The starting design was a 73-residue helical minibinder, modelled against a HAD family hydrolase from Chloroflexota.

Target sequence: MRLKIFFDVDYTILAVDNSLRPGTRDTFEKLISDGHDVYIWSGVGLRNAEIRHHDLQDLVSGVYRKPIQNYVAGLLEFDVPHWPDFVIDDYPEIVETFGGVVCQPYYFRSASDDEMERIYGIISEFAETGESAQVGYRAATNGRPPTQE

Starting binder sequence: SAVMELIRLYRAVQKGELNGEQRAYFKQLFRVIFSRIVAKKAAGEPYTPEERELLRILKKKFPGSKELKELLQ

Predicted starting complex, target first:
């Protein structure tokens, strides 16, 4: 299944010092190779400069503001033109809304951090089967608009 | 102080007690305060007692962090 996958920025792909979480580029490349679209969003605002700094601009299909409450209505309010099929975030509420993975927060640089590999495995499992038993996976509580039952 | 507020917010994050707005504020405050601590280290300036307490709390949670170890030296 082709997914529109939304990654949060702070403490999901970037540490407190703006360093990139190990495996982020590799994961984005693999997701695109699998036929998915990768998007970035943040409650802080548009993070185009950070995406460009890490040379990720060619892997990302869009950069948006993330709603911090009223998540479904927030898509319209912030001109997000795609339904998030799968959300990666360290905060559970938005993940539980759309479905996705609640990830371990990435605060400090750690070369041994392997959370992005785990996230990729969960996405792949979901794309094949529609679910995952892995820790942090959450099924969506809100229905997709008219393209899904 | 701002640092004590960050400590309280960090503890609340660990307990799952922040809403989306509070979490967004936590993320910004954390970046600002940590950037200030890094600048103090680079300049050779002493930390406040609150900044040192924050670093010790974080080091306990992330004992393998090279960054925190260097900041505490």
């Amino acid at each position: 299944m082709r997914l529109k996958i939304f990654f949060d920025v702070d403490y999901t792909i970037l540490a407190v010092d703006n360093s990139l979480r190990p495996g982020t580029r590799d994961t984005f490349e693999k997701l695109i190779s699998d036929g998915h679209d990768v998007y970035i969003w943040s409650g802080v605002g548009l993070r185009n400069a950070e995406i460009r700094h890490h040379d990720l601009q060619d892997l990302v299909s869009g950069v948006y503001r993330k709603p911090i409450q009223n998540y479904v209505a927030g898509l319209l309010e912030f001109d997000v033109p795609h339904w998030p099929d799968f959300v990666i975030d360290d905060y559970p509420e938005i993940v539980e809304t759309f479905g996705g993975v609640v990830c371990q927060p990435y605060y400090f640089r750690s070369a041994s951090d392997d959370e992005m590999e785990r996230i990729y495995g969960i996405i792949s499992e979901f794309a094949e089967t529609g679910e995952s038993a892995q820790v942090g996976y959450r099924a969506a509580t809100n229905g997709r608009p008219p393209t899904q039952e | 102080s701002a640092v004590m507020e960050l400590i309280r917010l960090y503890r609340a994050v660990q307990k799952g007690e922040l809403n989306g707005e509070q979490r967004a504020y936590f993320k910004q405050l954390f970046r600002v305060i940590f950037s200030r601590i890094v600048a103090k280290k680079a300049a050779g300036e002493p930390y406040t007692p609150e900044e040192r307490e924050l670093l010790r709390i974080l080091k306990k949670k992330f004992p393998g962090s090279k960054e925190l170890k260097e900041l505490l030296q």

The binder laid its second helix across the target's loops. Binder Lys27 reached target Asp8 and Asp90, while binder Arg23 and Arg31 paired with Asp90 and Asp10, respectively. Nearby, binder Phe30 rested against target Tyr11, Val16, Tyr107 and Phe108, and the third and fourth helices added contacts around Phe108. All structures and binding effects here are computational estimates that only experiments could confirm. Each variant was built on the best design so far, called the parent, and mutations always refer to the binder.

The Glu67Val variant had a higher predicted affinity than its parent. In the fourth helix, glutamate had formed a salt bridge and hydrogen bond with target Arg109, but also lay near the like-charged Asp17. Valine gave these up and touched target Phe108. Nonpolar contact and relief from repulsion probably outweighed the lost bonds, and this became the parent.

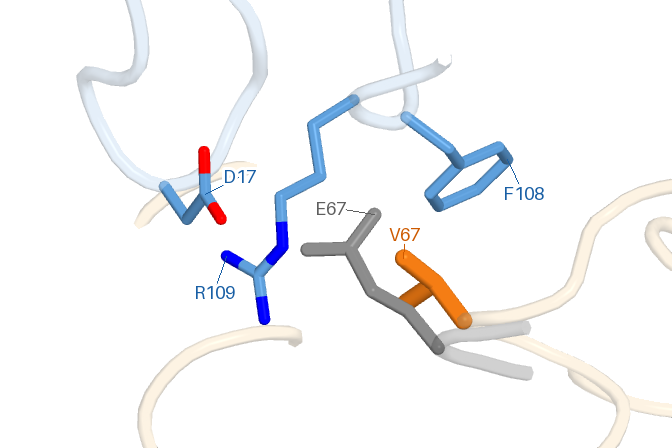
Glu67Val near target Asp17, Phe108 and Arg109, with the old side chain gray, the new one orange and target residues blue. Each close-up shows one of several predicted models, with close polar atoms joined by dashes; some don't hold up in repeat predictions, and the text doesn't count them.

Relative to the parent, Gly20Ser weakened the modelled interaction. Glycine, early in the second helix, had only grazed target Ile68 and Tyr91. Serine met Ile68 and hydrogen-bonded to target Tyr71 and Glu93. The added contacts did not explain the loss, although new hydrogen bonds do not always repay the cost of displacing water.

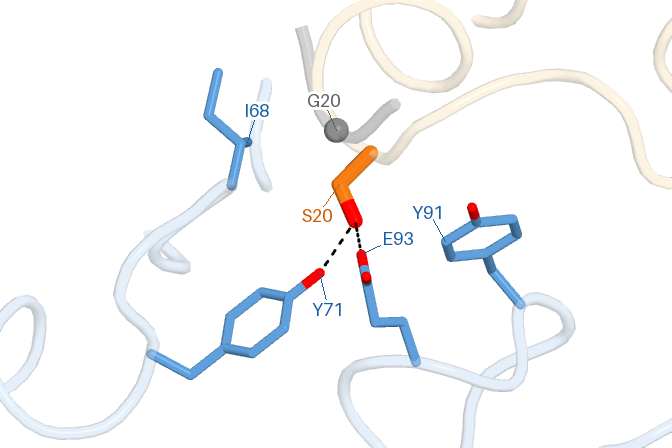
Gly20Ser with target Ile68, Tyr71, Tyr91 and Glu93.

Leu18Ile with Leu58Pro was a large predicted loss for binding, and no reliable complex emerged. The loop residue Leu18 had hydrogen-bonded through its backbone to target Tyr91, and Leu58 had touched target Phe108. Proline may have disrupted the third helix, but neither mutation was tested alone.

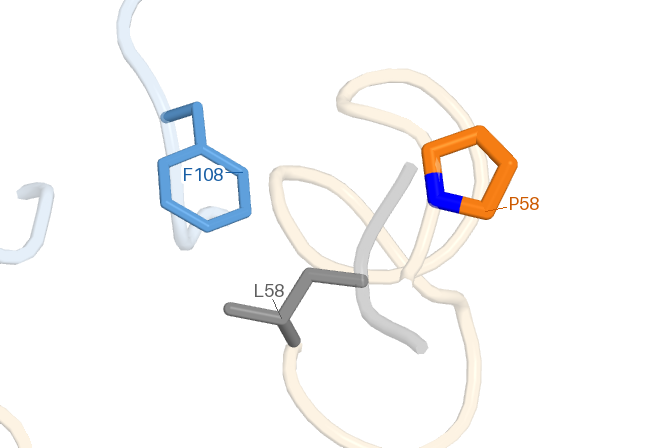
Leu58Pro beside target Phe108, overlaid on the parent's pose.

With Leu18Asn and Arg31Glu installed, the design was expected to be a far inferior binder, again without a dependable placement. Glutamate put a negative charge where arginine had paired with target Asp10. Repulsion was a plausible cause, although the loop mutation beside target Tyr91 could have contributed.

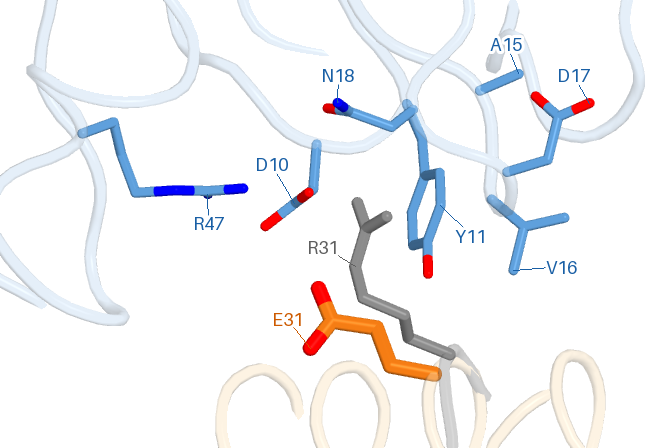
Arg31Glu near target Asp10, Val16, Asn18 and Arg47, overlaid on the parent's pose.

When Arg31Lys and Phe62His were made together, the binder was predicted to bind better. Lysine kept the salt bridge to target Asp10 and the contact with Val16, and restored a hydrogen bond to Asn18 that had disappeared with Glu67Val. Histidine, in a loop, touched target Tyr107 and Phe108 as phenylalanine had. Binder Phe26 also gained contact with target Tyr11. The credit could not be divided, and both mutations were carried forward.

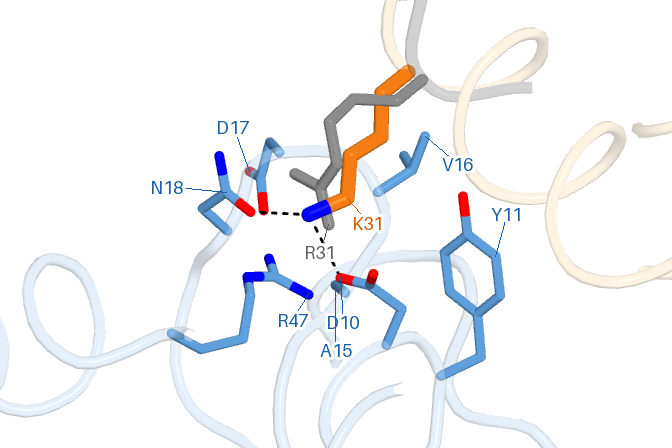
Arg31Lys with target Asp10, Val16, Asn18 and Arg47.

The variant combining Met4Ala, Arg23Tyr and Val67Glu was computed to be a much weaker binder than the parent, and could not be placed with confidence. It removed the charge pairing Arg23 with target Asp90 and undid the valine at Phe108. Met4 had made no lasting target contact, though shortening it might have affected the fold.

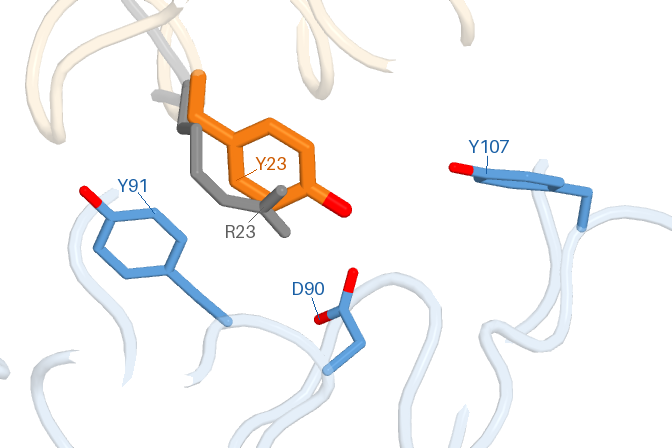
Arg23Tyr near target Asp90, Tyr91 and Tyr107, overlaid on the parent's pose.

The Val67Arg variant's affinity appeared lower than the parent's in the model. Arginine lost the contact with target Phe108 and found no steady replacement. Valine had now outperformed residues of both charges, suggesting that this spot suited a compact nonpolar group.

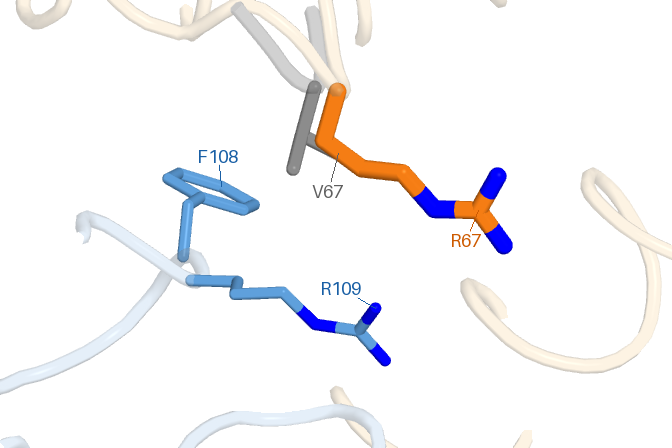
Val67Arg near target Phe108 and Arg109.

Compared with the parent, Lys27Arg made the predicted interaction much weaker. Arginine retained the salt bridges to target Asp8 and Asp90 and added one to Asp89. However, it lost lysine's hydrogen bond to the Asp10 backbone, and binder Phe26 lost contact with target Tyr11. The acidic pocket perhaps fitted a small ammonium group better than a broad guanidinium, despite their equal charge.

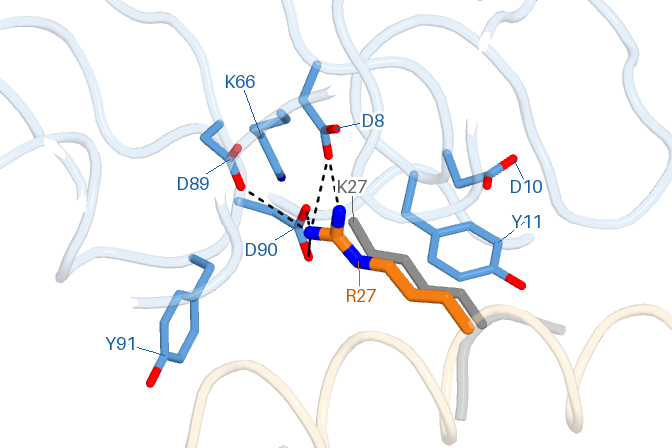
Lys27Arg among target Asp8, Asp10, Tyr11, Asp89 and Asp90.

Arg23Phe was roughly binding-neutral in the calculations. The salt bridge to target Asp90 disappeared, but the ring lay against Asp90 and Tyr91, and binder Ala24 gained contact with target Ile68. Surface contact apparently made up for the lost charge. The parent kept its arginine.

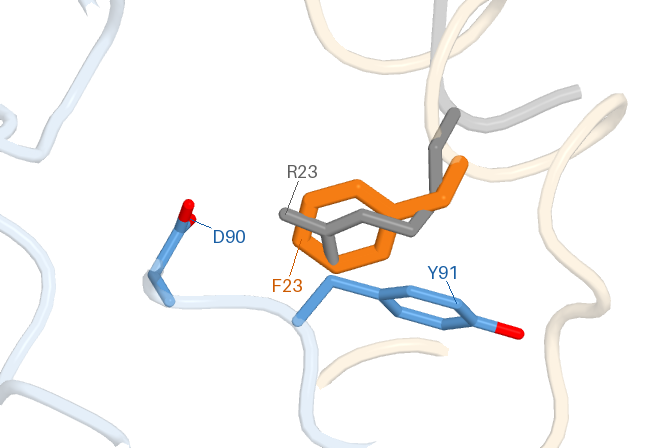
Arg23Phe with target Asp90 and Tyr91.

Carrying Ala24Glu, Phe34Tyr and Leu58Lys, the design was modelled as a far poorer binder. Alanine had only brushed target Val44, whereas glutamate met Gly43 and Ile68 and formed a salt bridge with Lys66. Tyr34 kept the contacts with target Val16 and Phe108, and Lys58 still reached Phe108. Contacts alone gave little explanation, but placing new charges against nonpolar surface may have been costly.

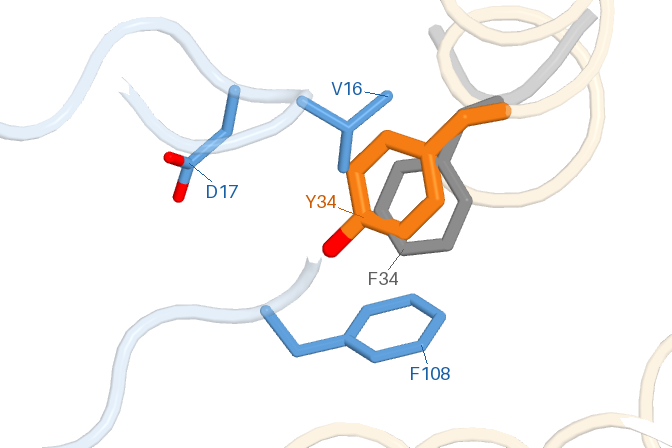
Phe34Tyr with target Val16, Asp17 and Phe108.

Once Ala12Gly, Ala24Val and Phe34Tyr were introduced, the binder was expected to bind better. Position 12, in the first helix, made no steady target contact before or after, and Tyr34 preserved phenylalanine's contacts. Val24 settled against target Gly43 and Val44, making it a plausible but unproven source of the gain. All three were carried forward. Tyr34's presence here also suggested that the preceding loss had come from the charged mutations.

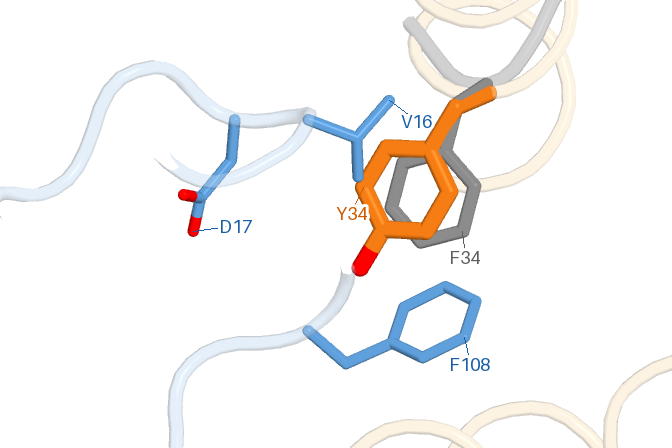
Phe34Tyr beside target Val16, Asp17 and Phe108.

The Tyr10His, Phe30Gln and Leu68Arg variant was a much weaker predicted binder than its parent. His10 lost touch with target Tyr107, and Arg68 with target Phe108. Gln30 touched target Tyr11 and hydrogen-bonded to Tyr107, but abandoned Val16 and Phe108. The binder shifted on the target, probably because so much of its hydrophobic face had become polar at once.

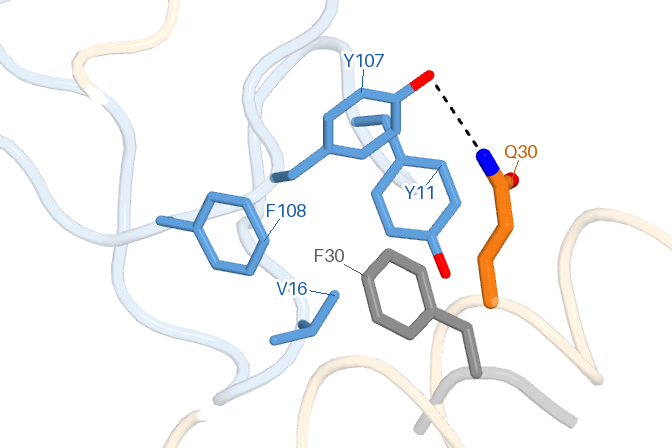
Phe30Gln among target Tyr11, Val16, Tyr107 and Phe108.

The Leu58Gln variant's computed affinity was about the same as the parent's. Glutamine still leaned on target Phe108, although binder His62 lost contact with Tyr107. This position seemed to tolerate an uncharged polar side chain, but leucine was retained.

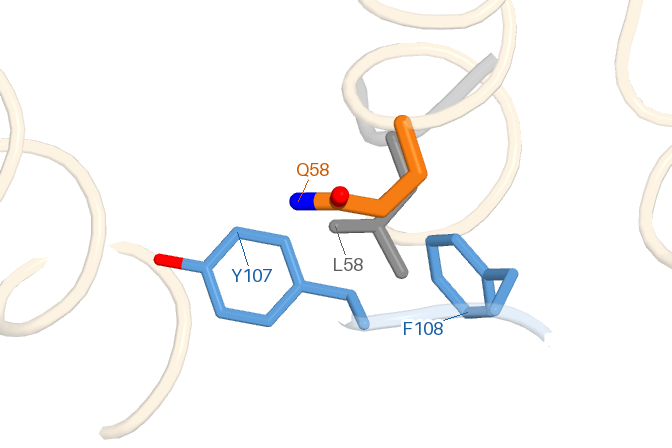
Leu58Gln near target Tyr107 and Phe108.

Relative to the parent, Lys31Pro left the modelled interaction neither clearly stronger nor weaker, and was not adopted. Proline kept contact with target Val16 but lost the bonds to Asp10 and Asn18, and the binder's backbone hydrogen bonds to target Tyr11 and Tyr91 also vanished. This was surprising for a helix-breaking residue. Removing a positive charge near target Arg47 may have compensated.

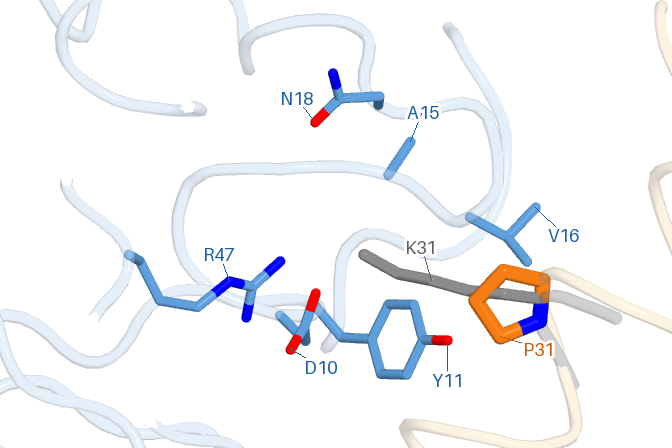
Lys31Pro near target Asp10, Val16, Asn18 and Arg47.

Arg23Tyr alone was essentially neutral for predicted binding and was not kept. Tyrosine replaced the salt bridge to target Asp90 with a hydrogen bond and stayed against Tyr91. Although the parent had since changed, this suggested that the earlier loss involving Tyr23 owed more to the accompanying mutations.

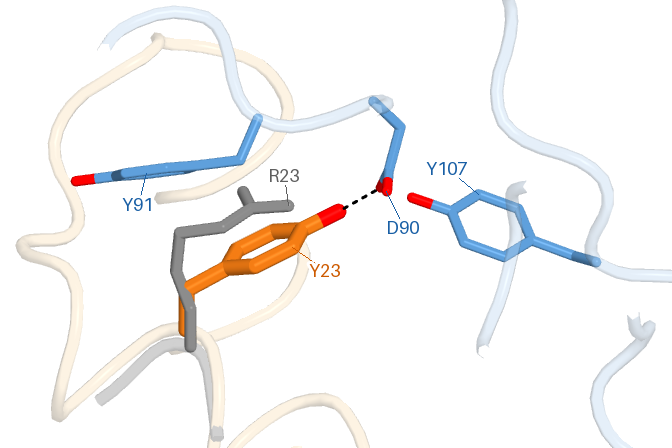
Arg23Tyr with target Asp90, Tyr91 and Tyr107.

With Gln28Ile and Lys59Ala installed, the design was expected to be an equivalent binder, so the parent stood. Isoleucine touched target Val44 as glutamine had, and position 59 made no steady target contact in either form. Binder Arg23 lost its salt bridge to target Asp90, again hinting that this bond was dispensable.

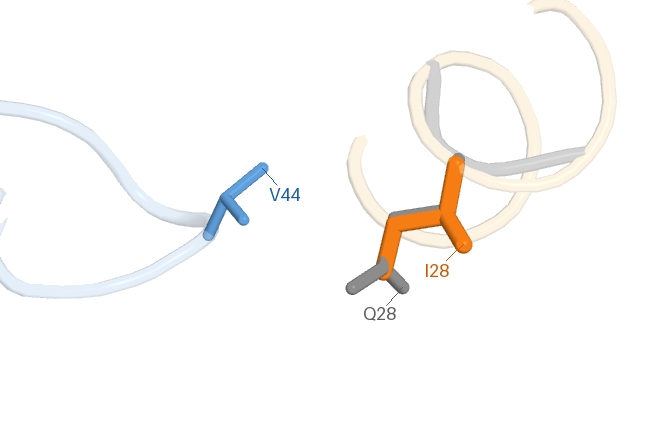
Gln28Ile beside target Val44.

The best design overall carried Ala12Gly, Ala24Val, Arg31Lys, Phe34Tyr, Phe62His and Glu67Val. It was predicted to bind far better than the starting design, through a confidently modelled interface.

Final binder sequence: SAVMELIRLYRGVQKGELNGEQRVYFKQLFKVIYSRIVAKKAAGEPYTPEERELLRILKKKHPGSKVLKELLQ

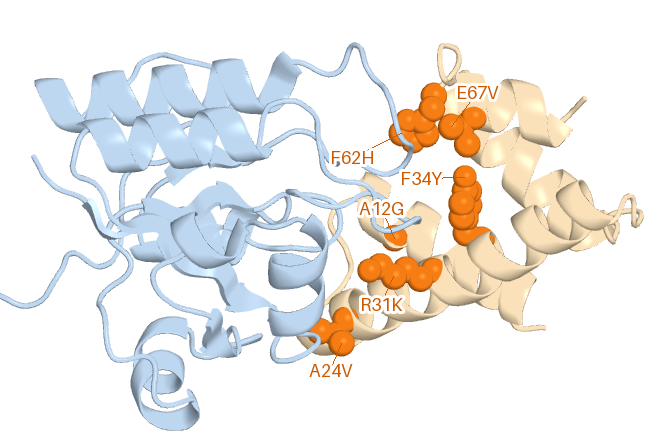
The final complex, with the target pale blue, the binder pale orange and side chains that differ from the start shown as orange spheres.

For this target, the predictions favored lysine specifically at binder position 27, reaching into the acidic pocket at target Asp8. They also favored a largely hydrophobic face against target Tyr11, Val16, Tyr107 and Phe108, with binder Phe30 at its center, rings at positions 10, 26, 34 and 62, valine at 67 and leucine at 68. Glycine was preferred to serine at 20, and the best design had valine at 24 against target Gly43 and Val44. Position 23 accepted arginine or an aromatic ring, 31 lysine or proline, and 58 leucine or glutamine.

The predictions argued against arginine at 27, either charge at 67, and making the hydrophobic face broadly polar. Glutamate at 24 or 31 and proline or lysine at 58 were also suspect, though each was tested only alongside other mutations.